# Single replacements in a minibinder against a DUF1797 family protein

The starting design is a helical minibinder of 89 residues, modelled against a DUF1797 family protein. It has no reliable placement on that target, so its contacts cannot be assigned. All structures and binding outcomes here come from computation, not measurement.

Target sequence: MKGSQLVAIIKRLEAMQEADSNETQTRRFEKNGDERGLVSYDPQTETFELEEMATHQTFKFDNIDLVAMEIFDLLDDGTDPEDETPSATE

Starting design: MKEIIRRLKRILAIVLELEKLARSSKLKLLVIKLRRKLKRLIRAFENPNSSPYQFMSKMSPENQERFVSMQEEIAEELRKMVLADLASQ

Predicted structure:
């Protein structure tokens, strides 16, 4: 039914690269109805641009695997309470 | 994979120190986000069954190096911002 989340992200990014258009392709990535990032692909420069919605900072990537890892991290938020809970980790 | 984890742990140690030094609320948030990212990555890369581990292990050594170097560059840029903010006070 579902593959790896990373595989799903890669497939969406590949679809942006394979679009039959000279226009910049843009995709929104959301978690729980909250926009986490906006990804653009410019086929002329073969470059992805990721905008983090929390900071409005943008980053450019010339490698699909690198942008996929950043998107994965954006969607896999800090719902890990052990990182925010003091001193009880083992 | 062990070398990647070791380099990420080195970055995490630096970021933990930056968290203590950051005074601006904006810079502190950026440092905390990077700390959380590094902890998640290290935890994932220590688990051979995790998707991030398997994805990284299939990358060429060149792309693995690019990934780790990018994390080091992000941390260095953040370090420069924190230190510049302190120096301007």
């Amino acid at each position: 039914m579902k593959g790896s989340q990373l595989v799903a992200i890669i497939k969406r990014l590949e679809a942006m690269q394979e679009a039959d258009s000279n226009e910049t392709q843009t995709r929104r990535f959301e978690k729980n109805g909250d926009e986490r990032g906006l990804v653009s692909y410019d086929p002329q420069t073969e470059t992805f641009e990721l905008e983090e919605m929390a900071t409005h900072q943008t980053f450019k990537f010339d490698n699909i695997d690198l942008v996929a890892m950043e998107i994965f991290d954006l969607l896999d938020d800090g719902t890990d309470p052990e990182d925010e809970t003091p001193s009880a980790t083992e | 994979m062990k070398e990647i984890i070791r380099r990420l742990k080195r970055i995490l140690a630096i970021v933990l120190e930056l968290e203590k030094l950051a005074r601006s609320s904006k810079l502190k948030l950026l440092v905390i986000k990077l700390r959380r990212k590094l902890k998640r990555l290290i935890r994932a890369f220590e688990n051979p069954n995790s998707s991030p581990y398997q994805f990284m292990s299939k990358m060429s050594p060149e792309n693995q190096e690019r990934f780790v170097s990018m994390q080091e560059e992000i941390a260095e840029e953040l370090r420069k911002m924190v230190l510049a903010d302190l120096a301007s006070q």

Each trial makes one replacement in the parent sequence, meaning the best design so far, and is compared with it.

## Trial 1: lysine 37 to valine

Carrying lysine 37 to valine, the design is probably a weaker binder than the parent sequence. The replacement trades a long, positive side chain in the binder's second helix for a short, nonpolar one. Neither version is placed reliably, so contacts cannot explain the loss. Lys37 stays.

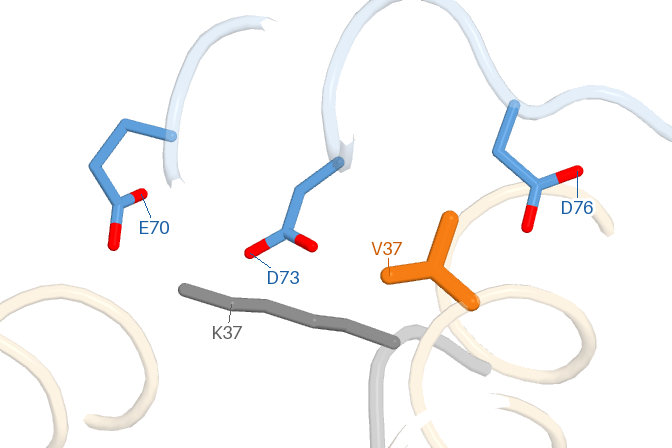
Lysine 37 to valine, with the old side chain in gray, the new one in orange, and target Glu70, Asp73 and Asp76 in blue. Each close-up shows one of several predicted models, with close polar atoms joined by dashes; the description keeps to bonds found in a majority of the models.

## Trial 2: lysine 33 to valine

Lysine 33 to valine is evaluated for its effect on binding, and the prediction is favorable. The binder now takes a defined position, with Val33, in its second helix, resting against Thr55 in a target loop. Either this contact or the removal of a long, charged side chain could be responsible. The variant becomes the parent sequence.

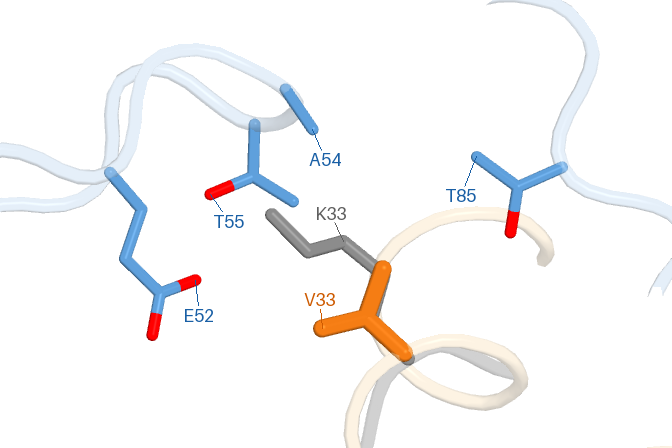
Lysine 33 to valine, with target Glu52, Ala54, Thr55 and Thr85.

## Trial 3: arginine 36 to tyrosine

With arginine 36 to tyrosine, the binder is predicted to hold the target far less tightly. Arg36, in the second helix, only grazes target Asp77 and Asp80, yet the variant has no dependable placement. Such light contacts do not explain so large a loss, although longer-range attraction to this acidic stretch may contribute. Arg36 is kept.

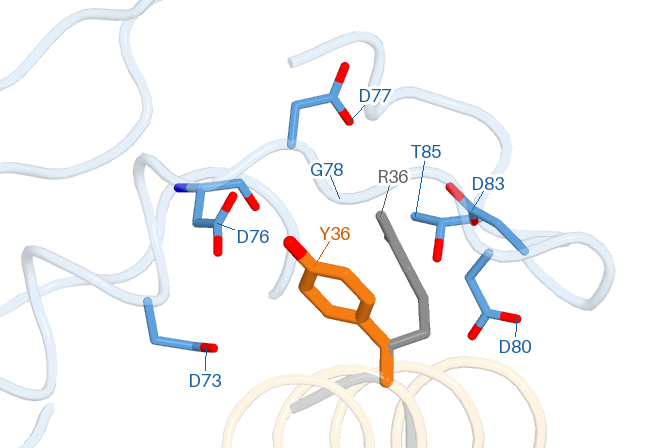
Arginine 36 to tyrosine, overlaid on the parent's pose, with target residues including Asp77 and Asp80.

## Trial 4: arginine 66 to lysine

The complex with the arginine 66 to lysine variant is modelled as less tight than that of the parent sequence. Arg66, in the fourth helix, forms a salt bridge with target Asp62 and lies against target Leu66. Lysine preserves the charge but leaves the binding mode uncertain, suggesting that arginine's reach or its flat guanidinium group matters. The replacement is dropped.

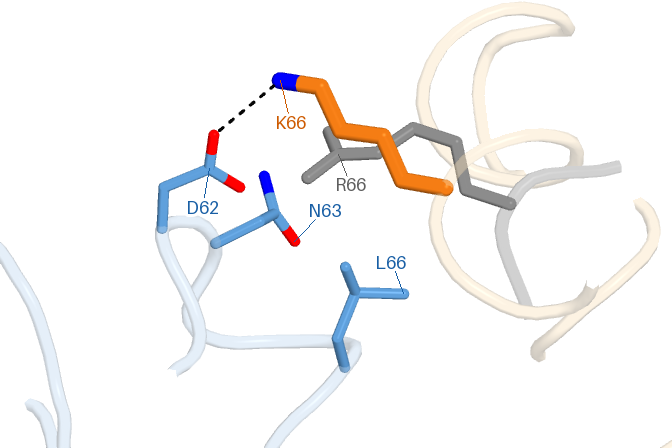
Arginine 66 to lysine, with target Asp62, Asn63 and Leu66.

## Trial 5: phenylalanine 55 to methionine

Here phenylalanine 55 to methionine is examined, and predicted binding is diminished. Phe55, in the third helix, sits in a largely hydrophobic patch formed by target Leu6, Ile10, Asp65, Ala68 and Met69. The variant cannot be positioned with confidence. Methionine is also nonpolar, but its flexible chain probably fills the patch less well than a broad, rigid ring. Phe55 remains.

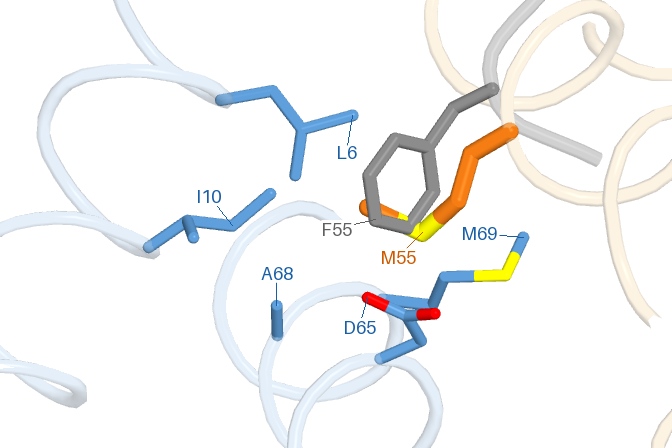
Phenylalanine 55 to methionine, with target Leu6, Ile10, Asp65, Ala68 and Met69.

## Trial 6: arginine 40 to serine

Consider arginine 40 to serine. Relative to the parent sequence, computed affinity is sharply lowered. Arg40 reaches from the second helix to form a salt bridge with Asp73 on a target helix. Serine is short and uncharged, so loss of that pairing plausibly explains why the variant has no settled position. Arg40 is retained.

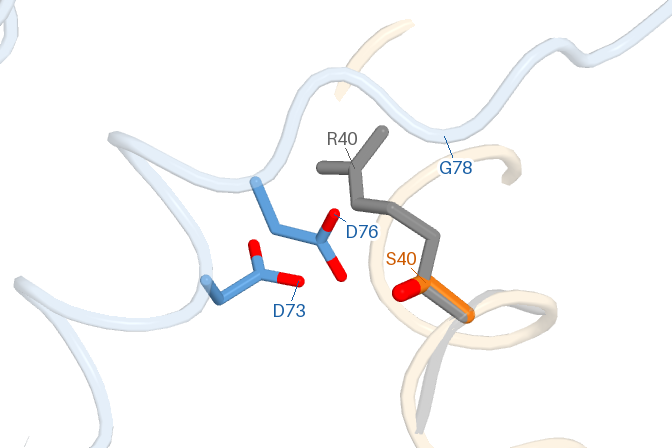
Arginine 40 to serine, overlaid on the parent's pose, with target Asp73, Asp76 and Gly78.

## Trial 7: phenylalanine 45 to tryptophan

Carrying phenylalanine 45 to tryptophan, the design is expected to bind more weakly than the parent sequence. Phe45, in the second helix, presses against target Met69, whereas the variant's placement is uncertain. Aromatic rings generally pair well with methionine, so the larger indole may simply not fit here. Phe45 stays.

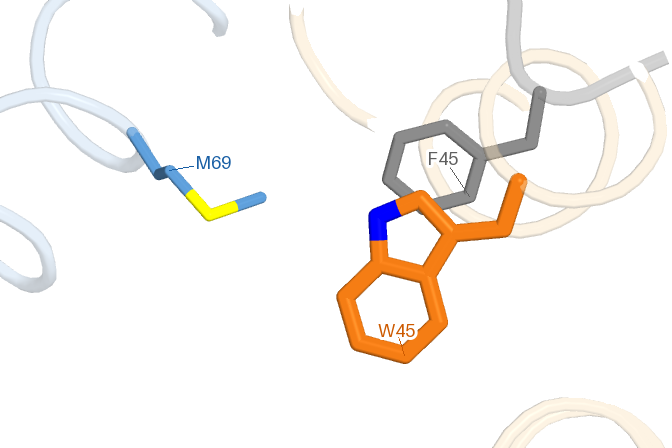
Phenylalanine 45 to tryptophan, with target Met69.

## Trial 8: lysine 37 to tyrosine

Lysine 37 to tyrosine is evaluated, and the predicted effect on binding is strongly unfavorable. In the parent sequence, Lys37 forms a salt bridge with target Glu70 and lies against target Asp73, but the variant has no reliable binding mode. Both valine and tyrosine fare worse than lysine despite their different sizes, which points to a need for the positive charge. Lys37 is again kept.

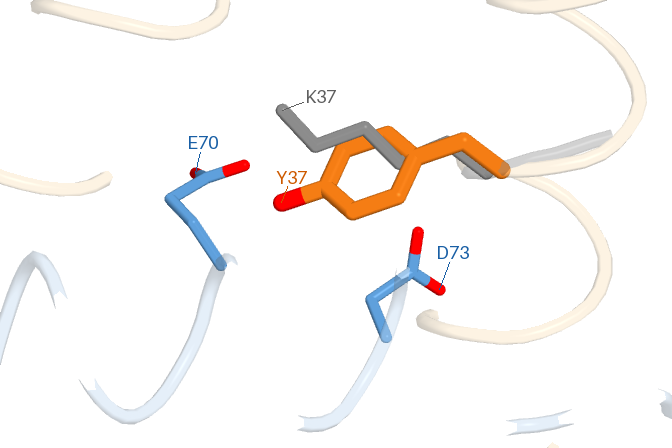
Lysine 37 to tyrosine, overlaid on the parent's pose, with target Glu70 and Asp73.

## Trial 9: methionine 70 to glutamine

With methionine 70 to glutamine, the modelled binder appears to hold the target far less tightly. Binder Met70, in the fourth helix, nestles against target Phe61 and Glu70, and the variant lacks a clear placement. Glutamine is similar in length, so its polar amide is probably a poor substitute for a nonpolar surface beside the aromatic ring. Met70 remains.

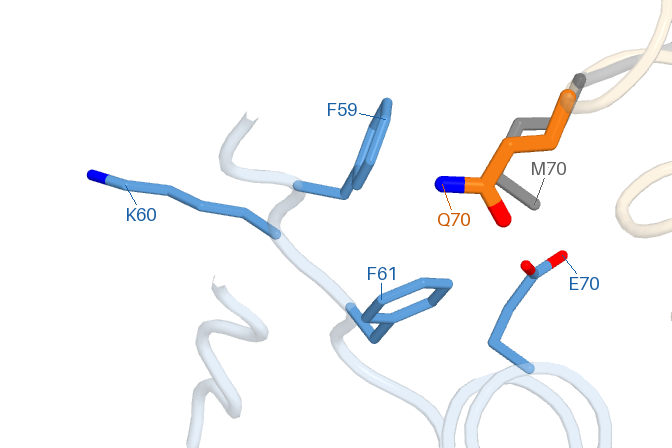
Methionine 70 to glutamine, with target Phe59, Lys60, Phe61 and Glu70.

## Trial 10: valine 33 to alanine

The complex with the valine 33 to alanine variant is predicted to be about as tight as that of the parent sequence. Ala33 only brushes target Thr55, against which valine rests more fully. That packing therefore seems to add little, and the earlier gain at this position more likely comes from removing lysine. Val33 is carried forward.

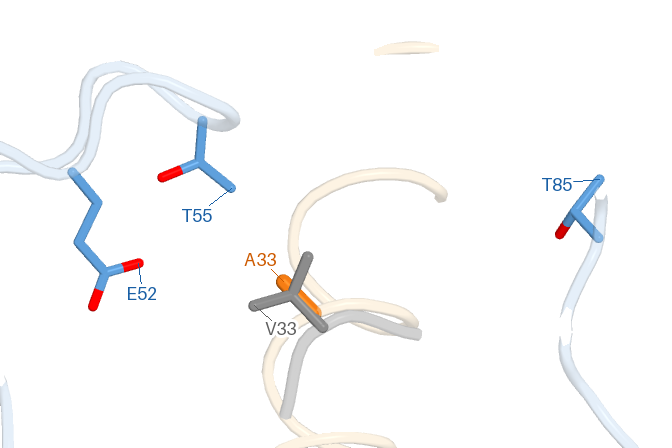
Valine 33 to alanine, with target Glu52, Thr55 and Thr85.

## Trial 11: glutamate 19 to arginine

Here glutamate 19 to arginine is examined, and computed binding is greatly diminished. Glu19, in the first helix, makes no consistent contact with the target, and the variant cannot be placed reliably. Contacts offer no explanation, though reversing the charge might disturb the binder's own fold, which is already rich in lysine and arginine. Glu19 is retained.

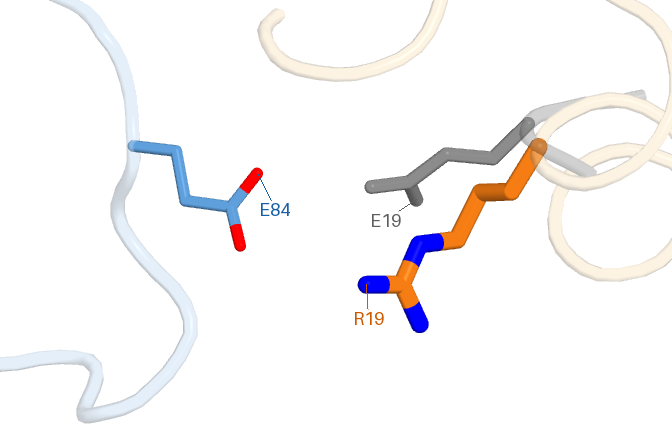
Glutamate 19 to arginine, overlaid on the parent's pose, with target Glu84.

## Trial 12: isoleucine 74 to phenylalanine

Consider isoleucine 74 to phenylalanine. Predicted affinity is neither appreciably raised nor lowered. From the fourth helix, either side chain lies against Phe59 on a target strand, so the ring apparently adds little to the hydrophobic contact isoleucine already makes. The parent sequence is unchanged.

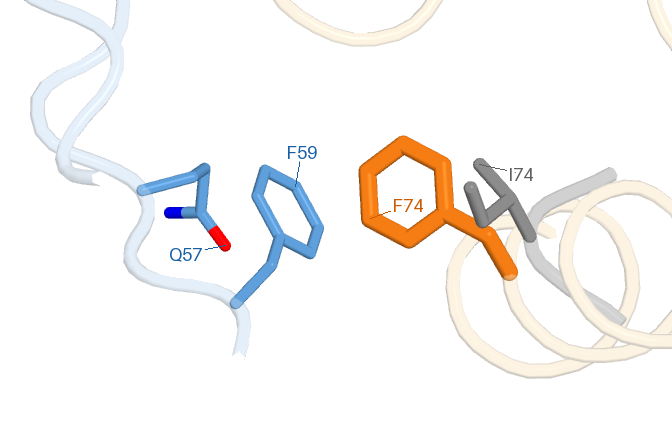
Isoleucine 74 to phenylalanine, with target Gln57 and Phe59.

## Trial 13: serine 51 to glutamate

Carrying serine 51 to glutamate, the design is predicted to be a far stronger binder than the parent sequence. Ser51, in the third helix, hydrogen-bonds to the backbone of target Lys2 and Gly3 and touches Lys2. Glu51 instead hydrogen-bonds to target Ser4 and the backbone of Gln5, while lying against Ser4 and Phe72.

Target Gln5 lies at the start of a helix, where exposed backbone NH groups generally welcome a negative charge. Glutamate probably supplies both the reach and the carboxylate to use this site. The variant becomes the parent sequence.

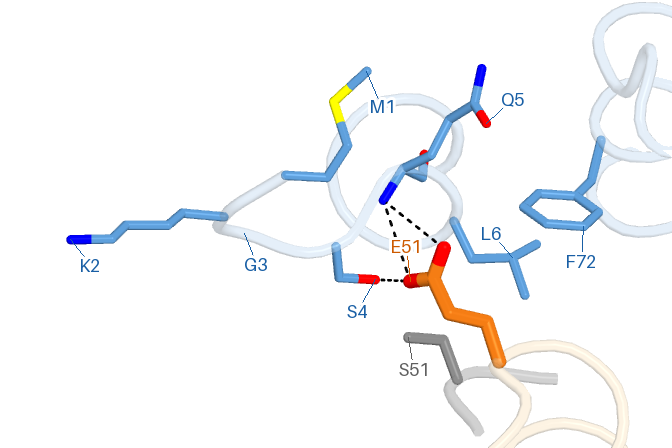
Serine 51 to glutamate, with target residues including Lys2, Gly3, Ser4, Gln5 and Phe72.

## Trial 14: isoleucine 74 to arginine

Isoleucine 74 to arginine is evaluated, and the computed effect on binding is favorable. Arg74 keeps the contact with target Phe59 and adds a salt bridge to Glu52 and a hydrogen bond to Gln57, all on target strands. Elsewhere, binder Lys37 gains a salt bridge with target Asp73, and binder Pro52 meets target Met69.

Unlike phenylalanine, arginine can lie along the ring while presenting a charged tip to polar neighbors, which may explain their different outcomes. Arg74 joins the parent sequence.

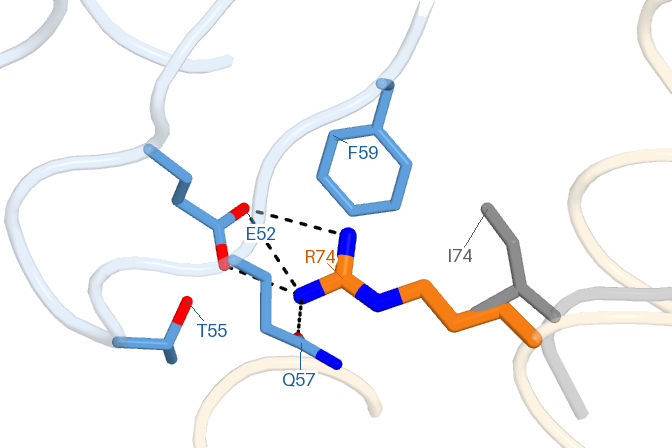
Isoleucine 74 to arginine, with target Glu52, Thr55, Gln57 and Phe59.

## Trial 15: arginine 35 to lysine

With arginine 35 to lysine, the binder is expected to hold the target about as tightly. Arg35, in the second helix, forms a salt bridge with target Asp83, whereas Lys35 has no persistent partner. That bridge seems dispensable, at least while the positive charge is preserved. Arg35 stays.

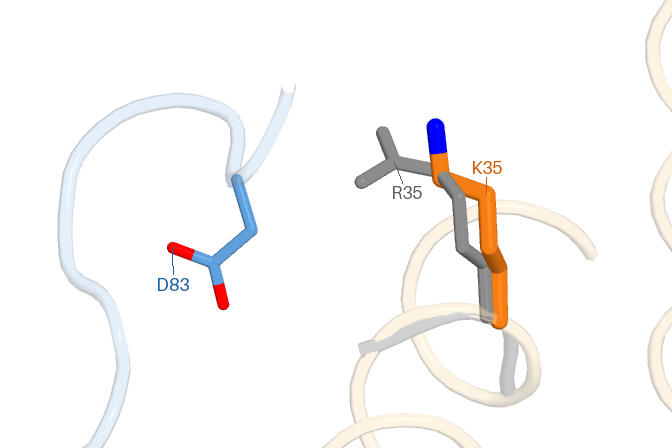
Arginine 35 to lysine, with target Asp83.

## Trial 16: lysine 39 to glutamine

The complex with the lysine 39 to glutamine variant is predicted to be less tight than that of the parent sequence. Lys39, in the second helix, lies against target Asp80 and forms a salt bridge with it, while neutral Gln39 makes no lasting contact.

Binder Arg74 also exchanges its bonds to target Glu52 and Gln57 for a salt bridge with target Glu70, and binder Pro52 parts from target Met69. The loss may reflect both the missing charge and these wider shifts. Lys39 is kept.

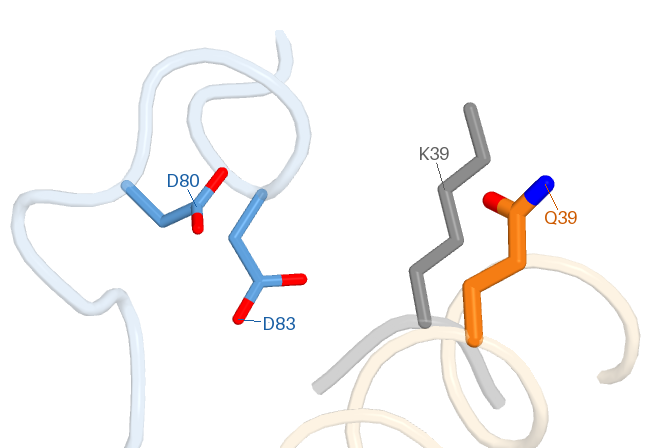
Lysine 39 to glutamine, with target Asp80 and Asp83.

## The resulting design

The best design overall is that of trial 14, combining lysine 33 to valine, serine 51 to glutamate and isoleucine 74 to arginine. It is predicted to bind far better than the starting design, and its interface is modelled with confidence.

Final sequence: MKEIIRRLKRILAIVLELEKLARSSKLKLLVIVLRRKLKRLIRAFENPNSEPYQFMSKMSPENQERFVSMQEERAEELRKMVLADLASQ

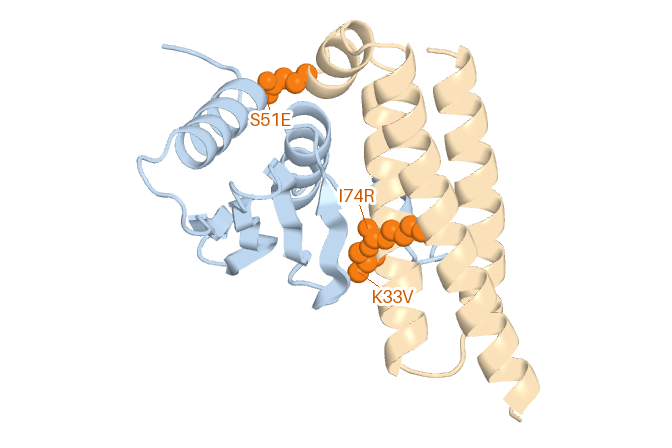
The whole final complex, with the target in pale blue, the binder in pale orange, and side chains that differ from the start as orange spheres.

## What this target wants from a binder

The predictions favor hydrophobic contacts flanked by positive charges that match the target's acidic surface. Phenylalanine suits binder position 55, against target Leu6, Ile10 and Met69, and position 45, also against Met69. Methionine suits position 70, beside target Phe61.

Around these, binder Lys37, Lys39 and Arg40 engage target Glu70, Asp73 and Asp80, and binder Arg66 pairs with target Asp62. Arginine at position 74 combines packing with polar bonds to the target's strands. A negative side chain is favored at position 51, where glutamate meets the start of a target helix and gives the largest predicted gain. Position 33 prefers a small, nonpolar residue to lysine, while position 35 accepts arginine or lysine.

The predictions argue against neutralizing binder positions 36, 37, 39 or 40, making position 70 polar, or reversing the charge of Glu19, even though it has no regular partner on the target. Similar chemistry is no guarantee either, since lysine at 66, methionine at 55 and tryptophan at 45 all lower computed binding.